Engineer: The target is a JAB domain-containing protein from Hyphomicrobiales, possibly just one domain of it: MADAAIQAQSADARFRVIVETGALDLMLSNTRAAKDRETGGILIGHIDNEGRAVIREATGKPRGSIFGWYTFVRKTAGLGALLKRRWRENQYYLGEWHSHPGMPPVPGGQDRSTMRAIAADGAYCCPEPILLIVGGRDGSREISITVFLSNGDAVQLR

The starting binder is: SKLQELLAEKERKRAERMALNEKMKASEPTEEQKQELAKMRVEFGKILNKLMAQIEKEEAEEEAKQ

Analyst: All structures and binding outcomes here are computed predictions, not experimental measurements.

Engineer: What does Arg41Ser do in the binder's second helix?

Analyst: It is predicted to be severely damaging. Arg41 hydrogen-bonds to the backbone of target Arg14, rests against Phe15 and forms a salt bridge with Glu128. With serine, the binder has no reliable placement, probably because a short, neutral side chain cannot bridge those sites.

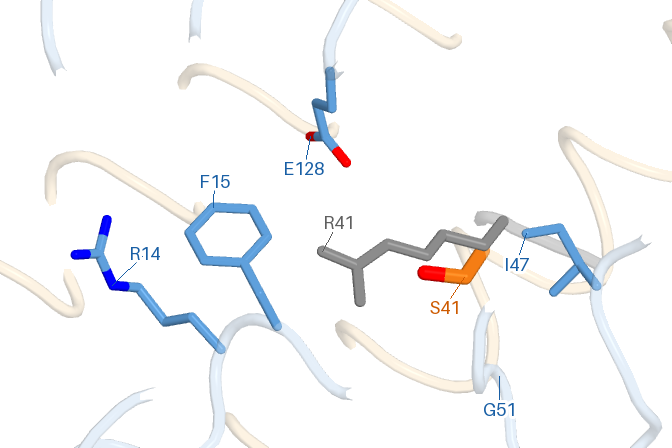
Arg41Ser near target Arg14, Phe15 and Glu128, with the old side chain gray, the new one orange and target residues blue. Here and below, any dashes link polar atoms that lie close in one sampled model; the text goes by what most predictions agree on, which may be fewer bonds.

Engineer: And Arg14His, in the binder's first helix?

Analyst: The predicted effect is neutral, so the reference stays. Histidine lies against target Pro127 as arginine does, suggesting that this contact needs no full positive charge.

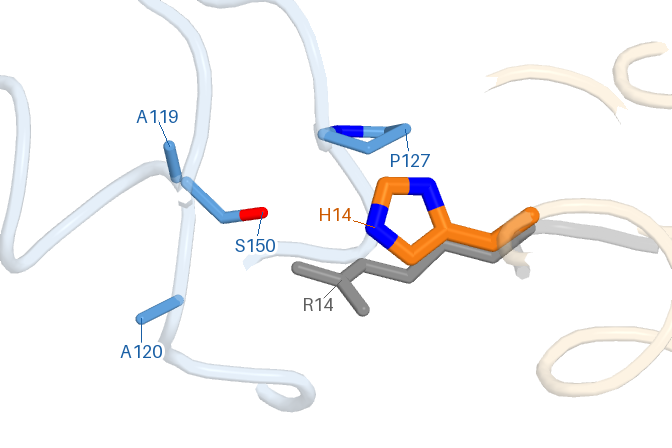
Arg14His with target Ala119, Ala120, Pro127 and Ser150.

Engineer: How does Arg41Lys compare?

Analyst: It ranks better and becomes the reference. Lysine, also long and positive, keeps the bond to the target's Arg14 backbone and the Glu128 salt bridge, but gives up Phe15. Binder Asn21 trades its hydrogen bond with Glu128 for contact with target Arg14. None of this clearly explains the gain.

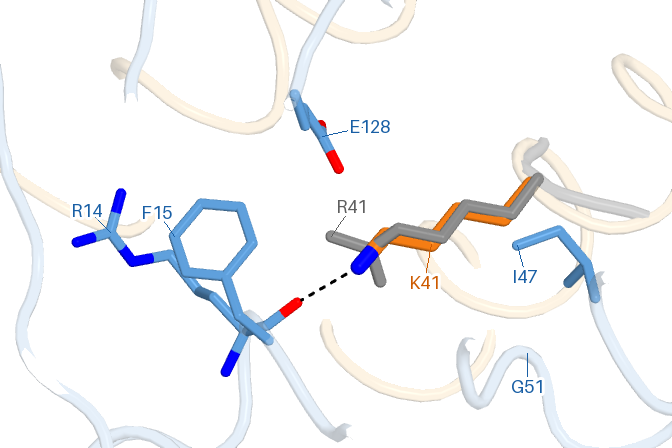
Arg41Lys with target Arg14, Phe15 and Glu128.

Engineer: What about Arg17Ile+Met18Val in the first helix?

Analyst: The pair is predicted to be advantageous and is carried forward. Position 17 exchanges a salt bridge with target Glu128 for nonpolar contact with Pro127 and Glu128. Position 18 stays marginal, grazing target Pro127 and Ser150 instead of Leu149 and Ser150. Binder Asn21 regains its bond to Glu128. Isoleucine plausibly suits the greasy proline ring, but neither mutation can be credited alone.

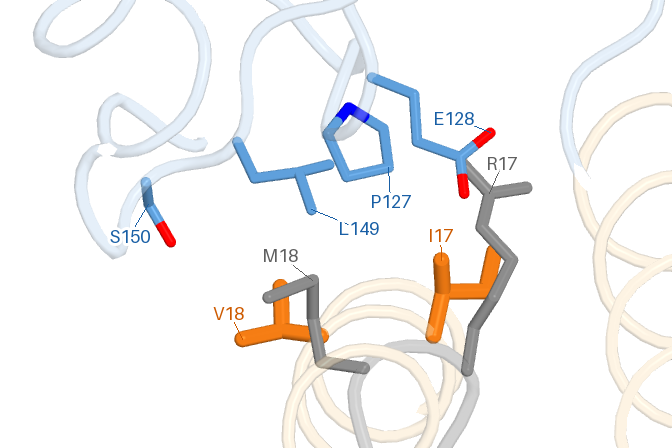
Arg17Ile+Met18Val with target Pro127, Glu128, Leu149 and Ser150.

Engineer: What happens with Lys41Arg on that background?

Analyst: This variant is a better predicted binder and takes over as the reference. Both residues bond to the target's Arg14 backbone and pair with Glu128, while binder Ile55 now reaches target Trp87. The contacts do not explain why the preference reverses. It may depend on the changes at 17 and 18, since binder Ile17 also touches Glu128.

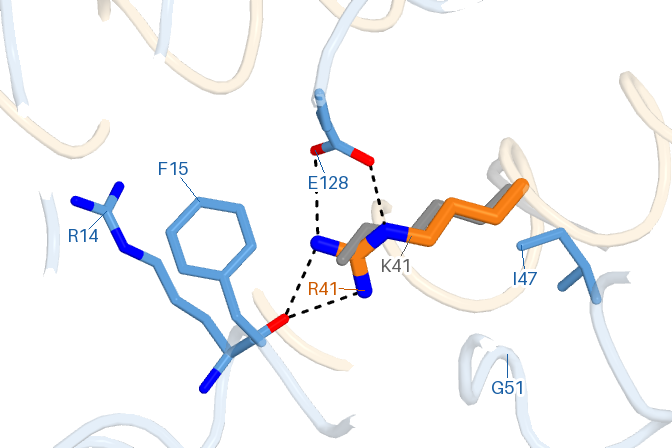
Lys41Arg with target Arg14, Phe15 and Glu128.

Engineer: Does Glu16Asp in the first helix change anything?

Analyst: It is predicted to be harmless but no help, and is not kept. Neither residue makes lasting contact with the target, and the charge is unchanged. Binder Ile55 slips off target Trp87 at no apparent cost.

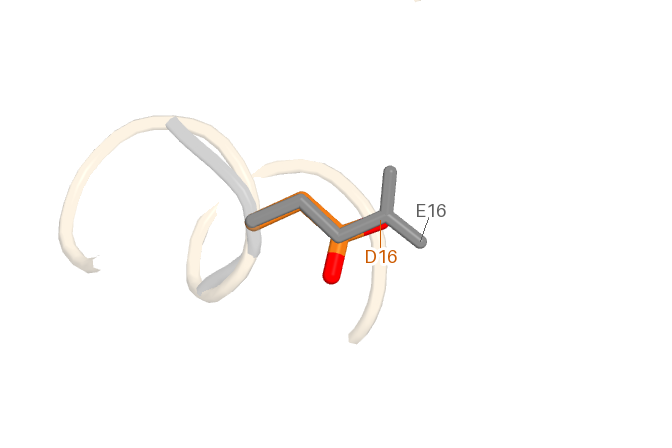
Glu16Asp, with no target residue close enough to be drawn.

Engineer: How does Leu37Lys fare in the second helix?

Analyst: It ranks far worse. Leucine only brushes target Arg14 and Glu128, whereas lysine bonds to that arginine's backbone and forms a salt bridge with Glu128. These look attractive, but binder Arg41 already uses the same partners, so the two positive groups may compete. Binder Lys34 also loses contact with target Arg14.

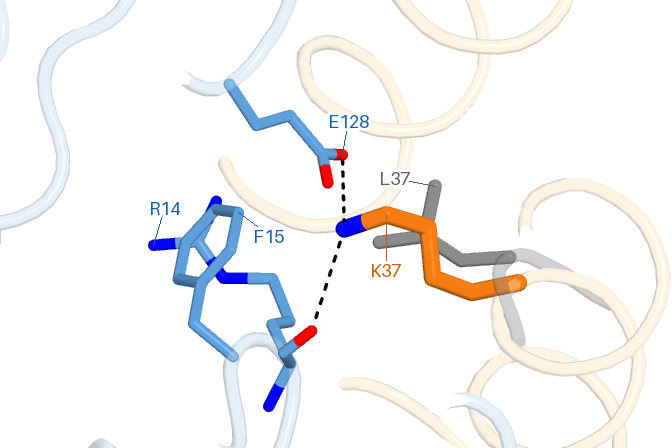
Leu37Lys with target Arg14, Phe15 and Glu128.

Engineer: And Arg14Phe on the binder?

Analyst: It is predicted to be tolerated, leaving the reference in place. The ring keeps arginine's contacts with target Gly122 and Pro127 and adds Cys125, without benefit. As with histidine, covering this surface seems to matter more than charge.

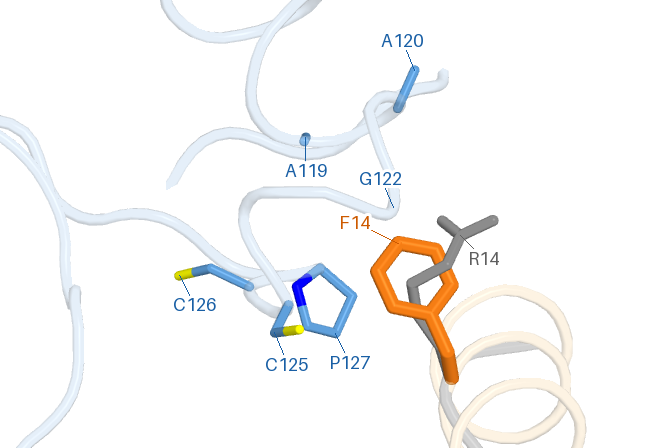
Arg14Phe with target Gly122, Cys125 and Pro127.

Engineer: What does Leu48Gln do in the second helix?

Analyst: The predicted effect is strongly negative. Leucine nestles against target Trp69, Tyr92 and Cys125, with a backbone hydrogen bond to Trp87. Glutamine retains only Tyr92, and binder Gly45 and Asn49 lose their hydrogen bonds to that tyrosine. A polar amide likely fits poorly in this hydrophobic patch.

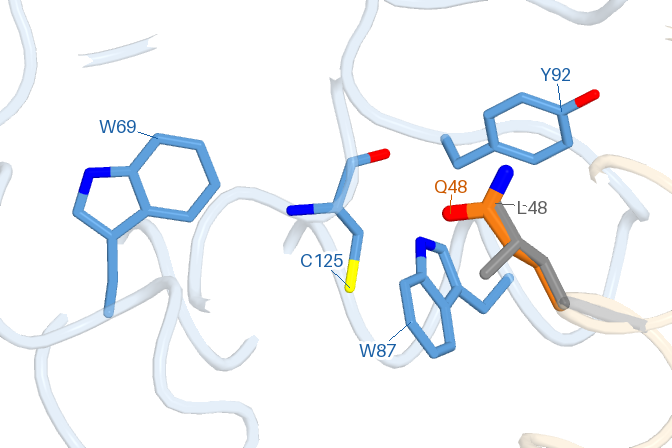
Leu48Gln with target Trp69, Trp87, Tyr92 and Cys125.

Engineer: What about Met52Ala, one turn along?

Analyst: It is predicted to be helpful, and the reference now includes it. Methionine touches target Trp87 and Arg88, alanine only Trp87, and binder Glu56 loses its salt bridge with Arg88. However, binder Arg41 gains contact with target Phe15 and Gly51, and the backbone bond to target Tyr92 shifts from binder Gly45 to Leu48. The smaller side chain may let the helix settle more comfortably.

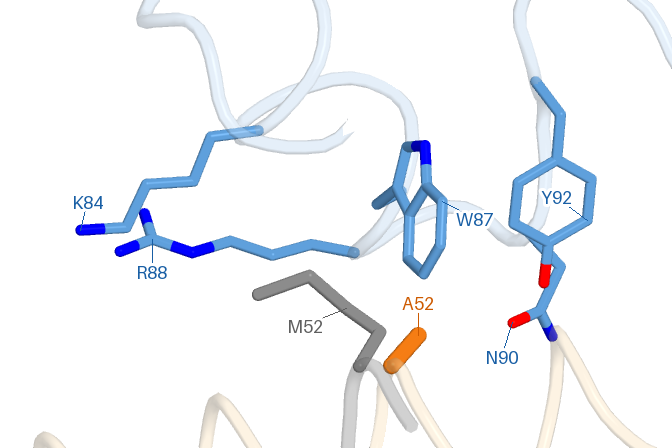
Met52Ala with target Trp87, Arg88 and Tyr92.

Engineer: How does Arg41Ser+Phe44Trp perform?

Analyst: It is a much poorer predicted binder, with no trustworthy docked structure. The reference uses Arg41 to hold target Arg14, Phe15, Gly51 and Glu128, and Phe44 to cover Cys125 and Pro127. Serine alone is very damaging in the starting design and could account for this, so tryptophan's own effect is unknown.

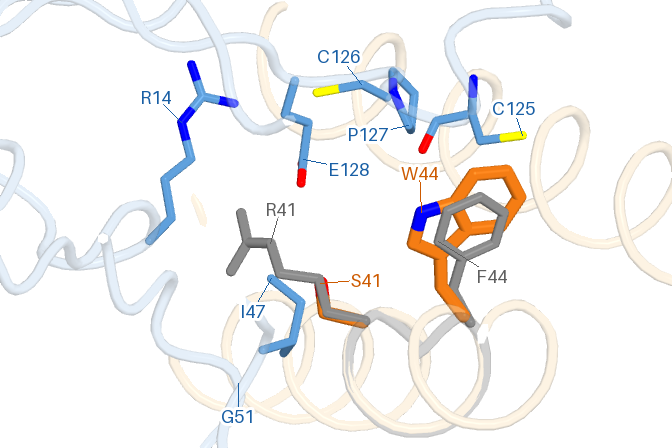
Arg41Ser+Phe44Trp laid onto the earlier design's pose, with target Arg14, Gly51, Cys125, Pro127 and Glu128.

Engineer: And Leu37Phe?

Analyst: It is predicted to be very harmful. Leucine's light contact with target Arg14 and Glu128 gives way to a complex too uncertain to interpret. Since lysine also fares badly, this spot may need a moderately sized, uncharged side chain that leaves room for binder Arg41.

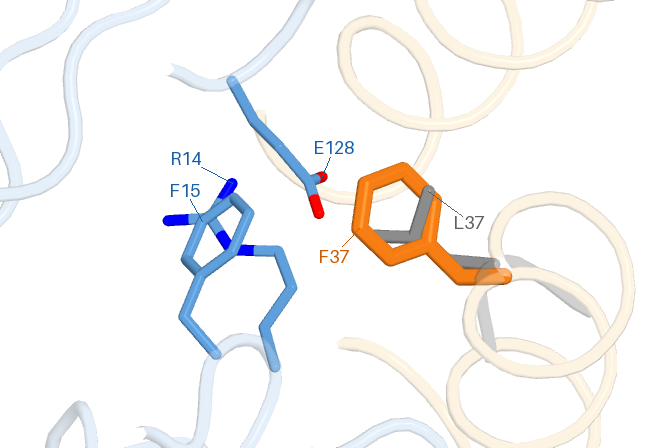
Leu37Phe with target Arg14, Phe15 and Glu128.

Engineer: What about Pro29Arg, in the loop between the binder's helices?

Analyst: That ranks far below the reference. Proline only skims target Asp12 and Arg14, yet with arginine the binding position is unresolved. Proline's rigidity may shape the turn, or the added charge may repel target Arg14.

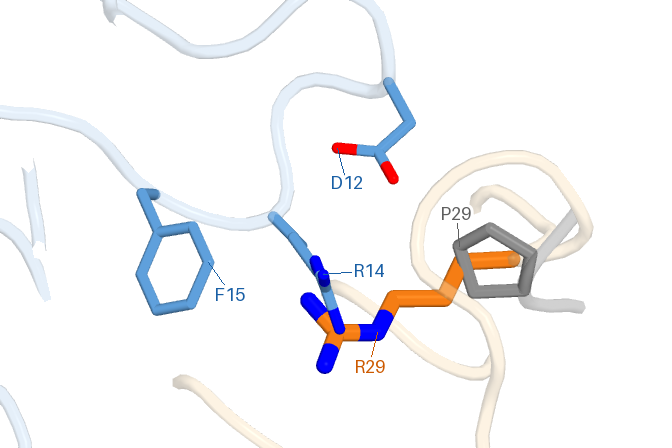
Pro29Arg laid onto the earlier design's pose, with target Asp12, Arg14 and Phe15.

Engineer: How does Leu51Tyr do in the second helix?

Analyst: Its predicted effect is negative. Both side chains meet target Trp87, but with tyrosine, binder Leu48 loses that tryptophan and binder Lys10 loses its bond to the target's Gly122 backbone. The larger ring may nudge the helices out of place.

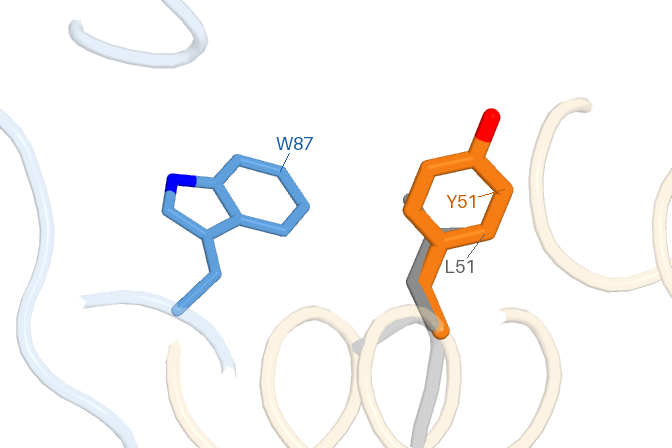
Leu51Tyr with target Trp87.

Engineer: And Ile17Phe?

Analyst: It is predicted to be highly damaging. Phenylalanine touches target Pro127 and Glu128 just as isoleucine does, so the contacts offer no explanation. A broad, rigid ring may simply fit less well.

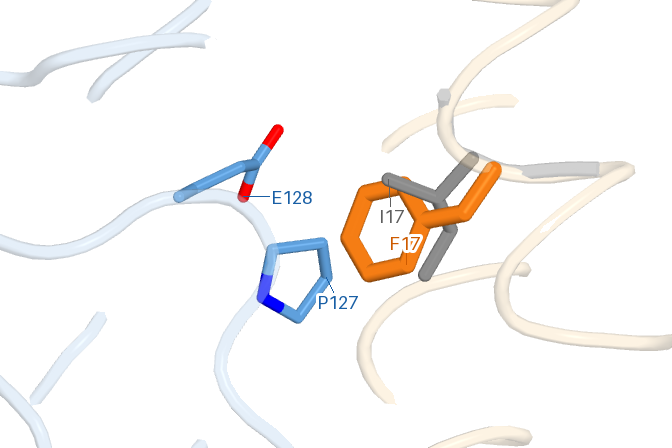
Ile17Phe with target Pro127 and Glu128.

Engineer: What does Arg14Asn+Ser27Leu do?

Analyst: It ranks much worse, and the binder cannot be placed with confidence. In the reference, binder Arg14 lies against target Gly122 and Pro127, while Ser27, in the binder's loop, has no persistent partner. Asparagine might cover too little surface, or leucine might disturb the turn, but the effects cannot be separated.

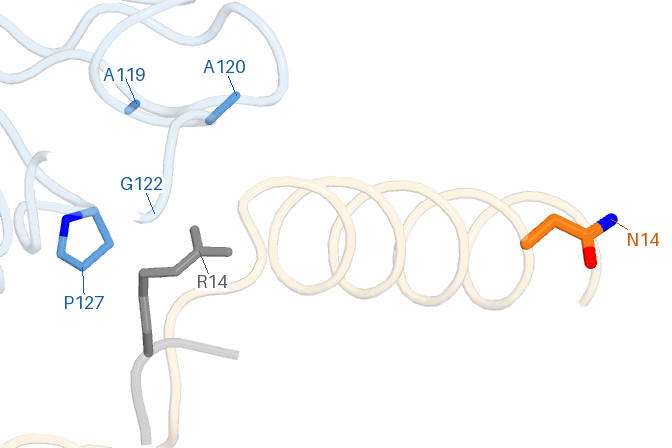
Arg14Asn, from Arg14Asn+Ser27Leu, laid onto the earlier design's pose, with target Gly122 and Pro127.

Engineer: Which design comes out on top?

Analyst: The one with Arg17Ile+Met18Val+Met52Ala, and arginine back at 41. It is a far better predicted binder than the start, with a confidently modelled interface: SKLQELLAEKERKRAEIVALNEKMKASEPTEEQKQELAKMRVEFGKILNKLAAQIEKEEAEEEAKQ

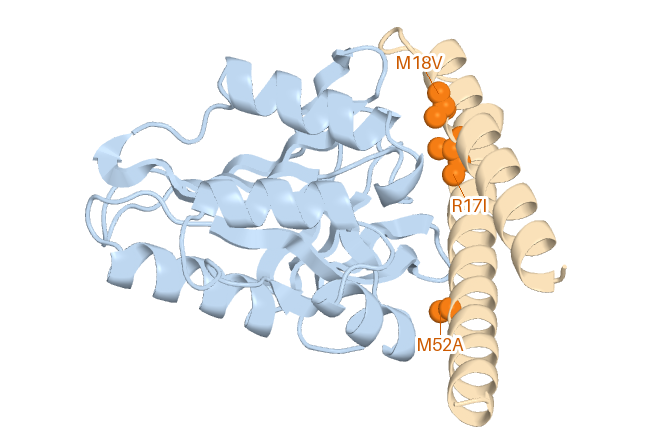
The final complex, with the target pale blue, the binder pale orange and side chains that differ from the start as orange spheres.

Engineer: So what does this target want from a binder?

Analyst: The predictions favor a long, positive side chain at binder position 41, reaching target Glu128 and the Arg14 backbone, with arginine preferred in the final background. They also favor hydrophobic Leu48 against target Trp87, Tyr92 and Cys125, flanked by Leu51 and a small Ala52 at Trp87.

Around target Pro127, they favor binder Ile17, whose gain is seen only together with Val18, while binder position 14 accepts arginine, histidine or phenylalanine. Binder Phe44 also covers that proline, and Lys10, Asn21 and Asn49 hydrogen-bond to target Gly122, Glu128 and Tyr92 respectively, though none of these is varied alone.

Binder Leu37 and Pro29 appear worth keeping despite their faint contacts. The predictions argue against serine at 41, glutamine at 48, lysine at 37, arginine at 29, and the aromatic replacements tried at 17, 37 and 51.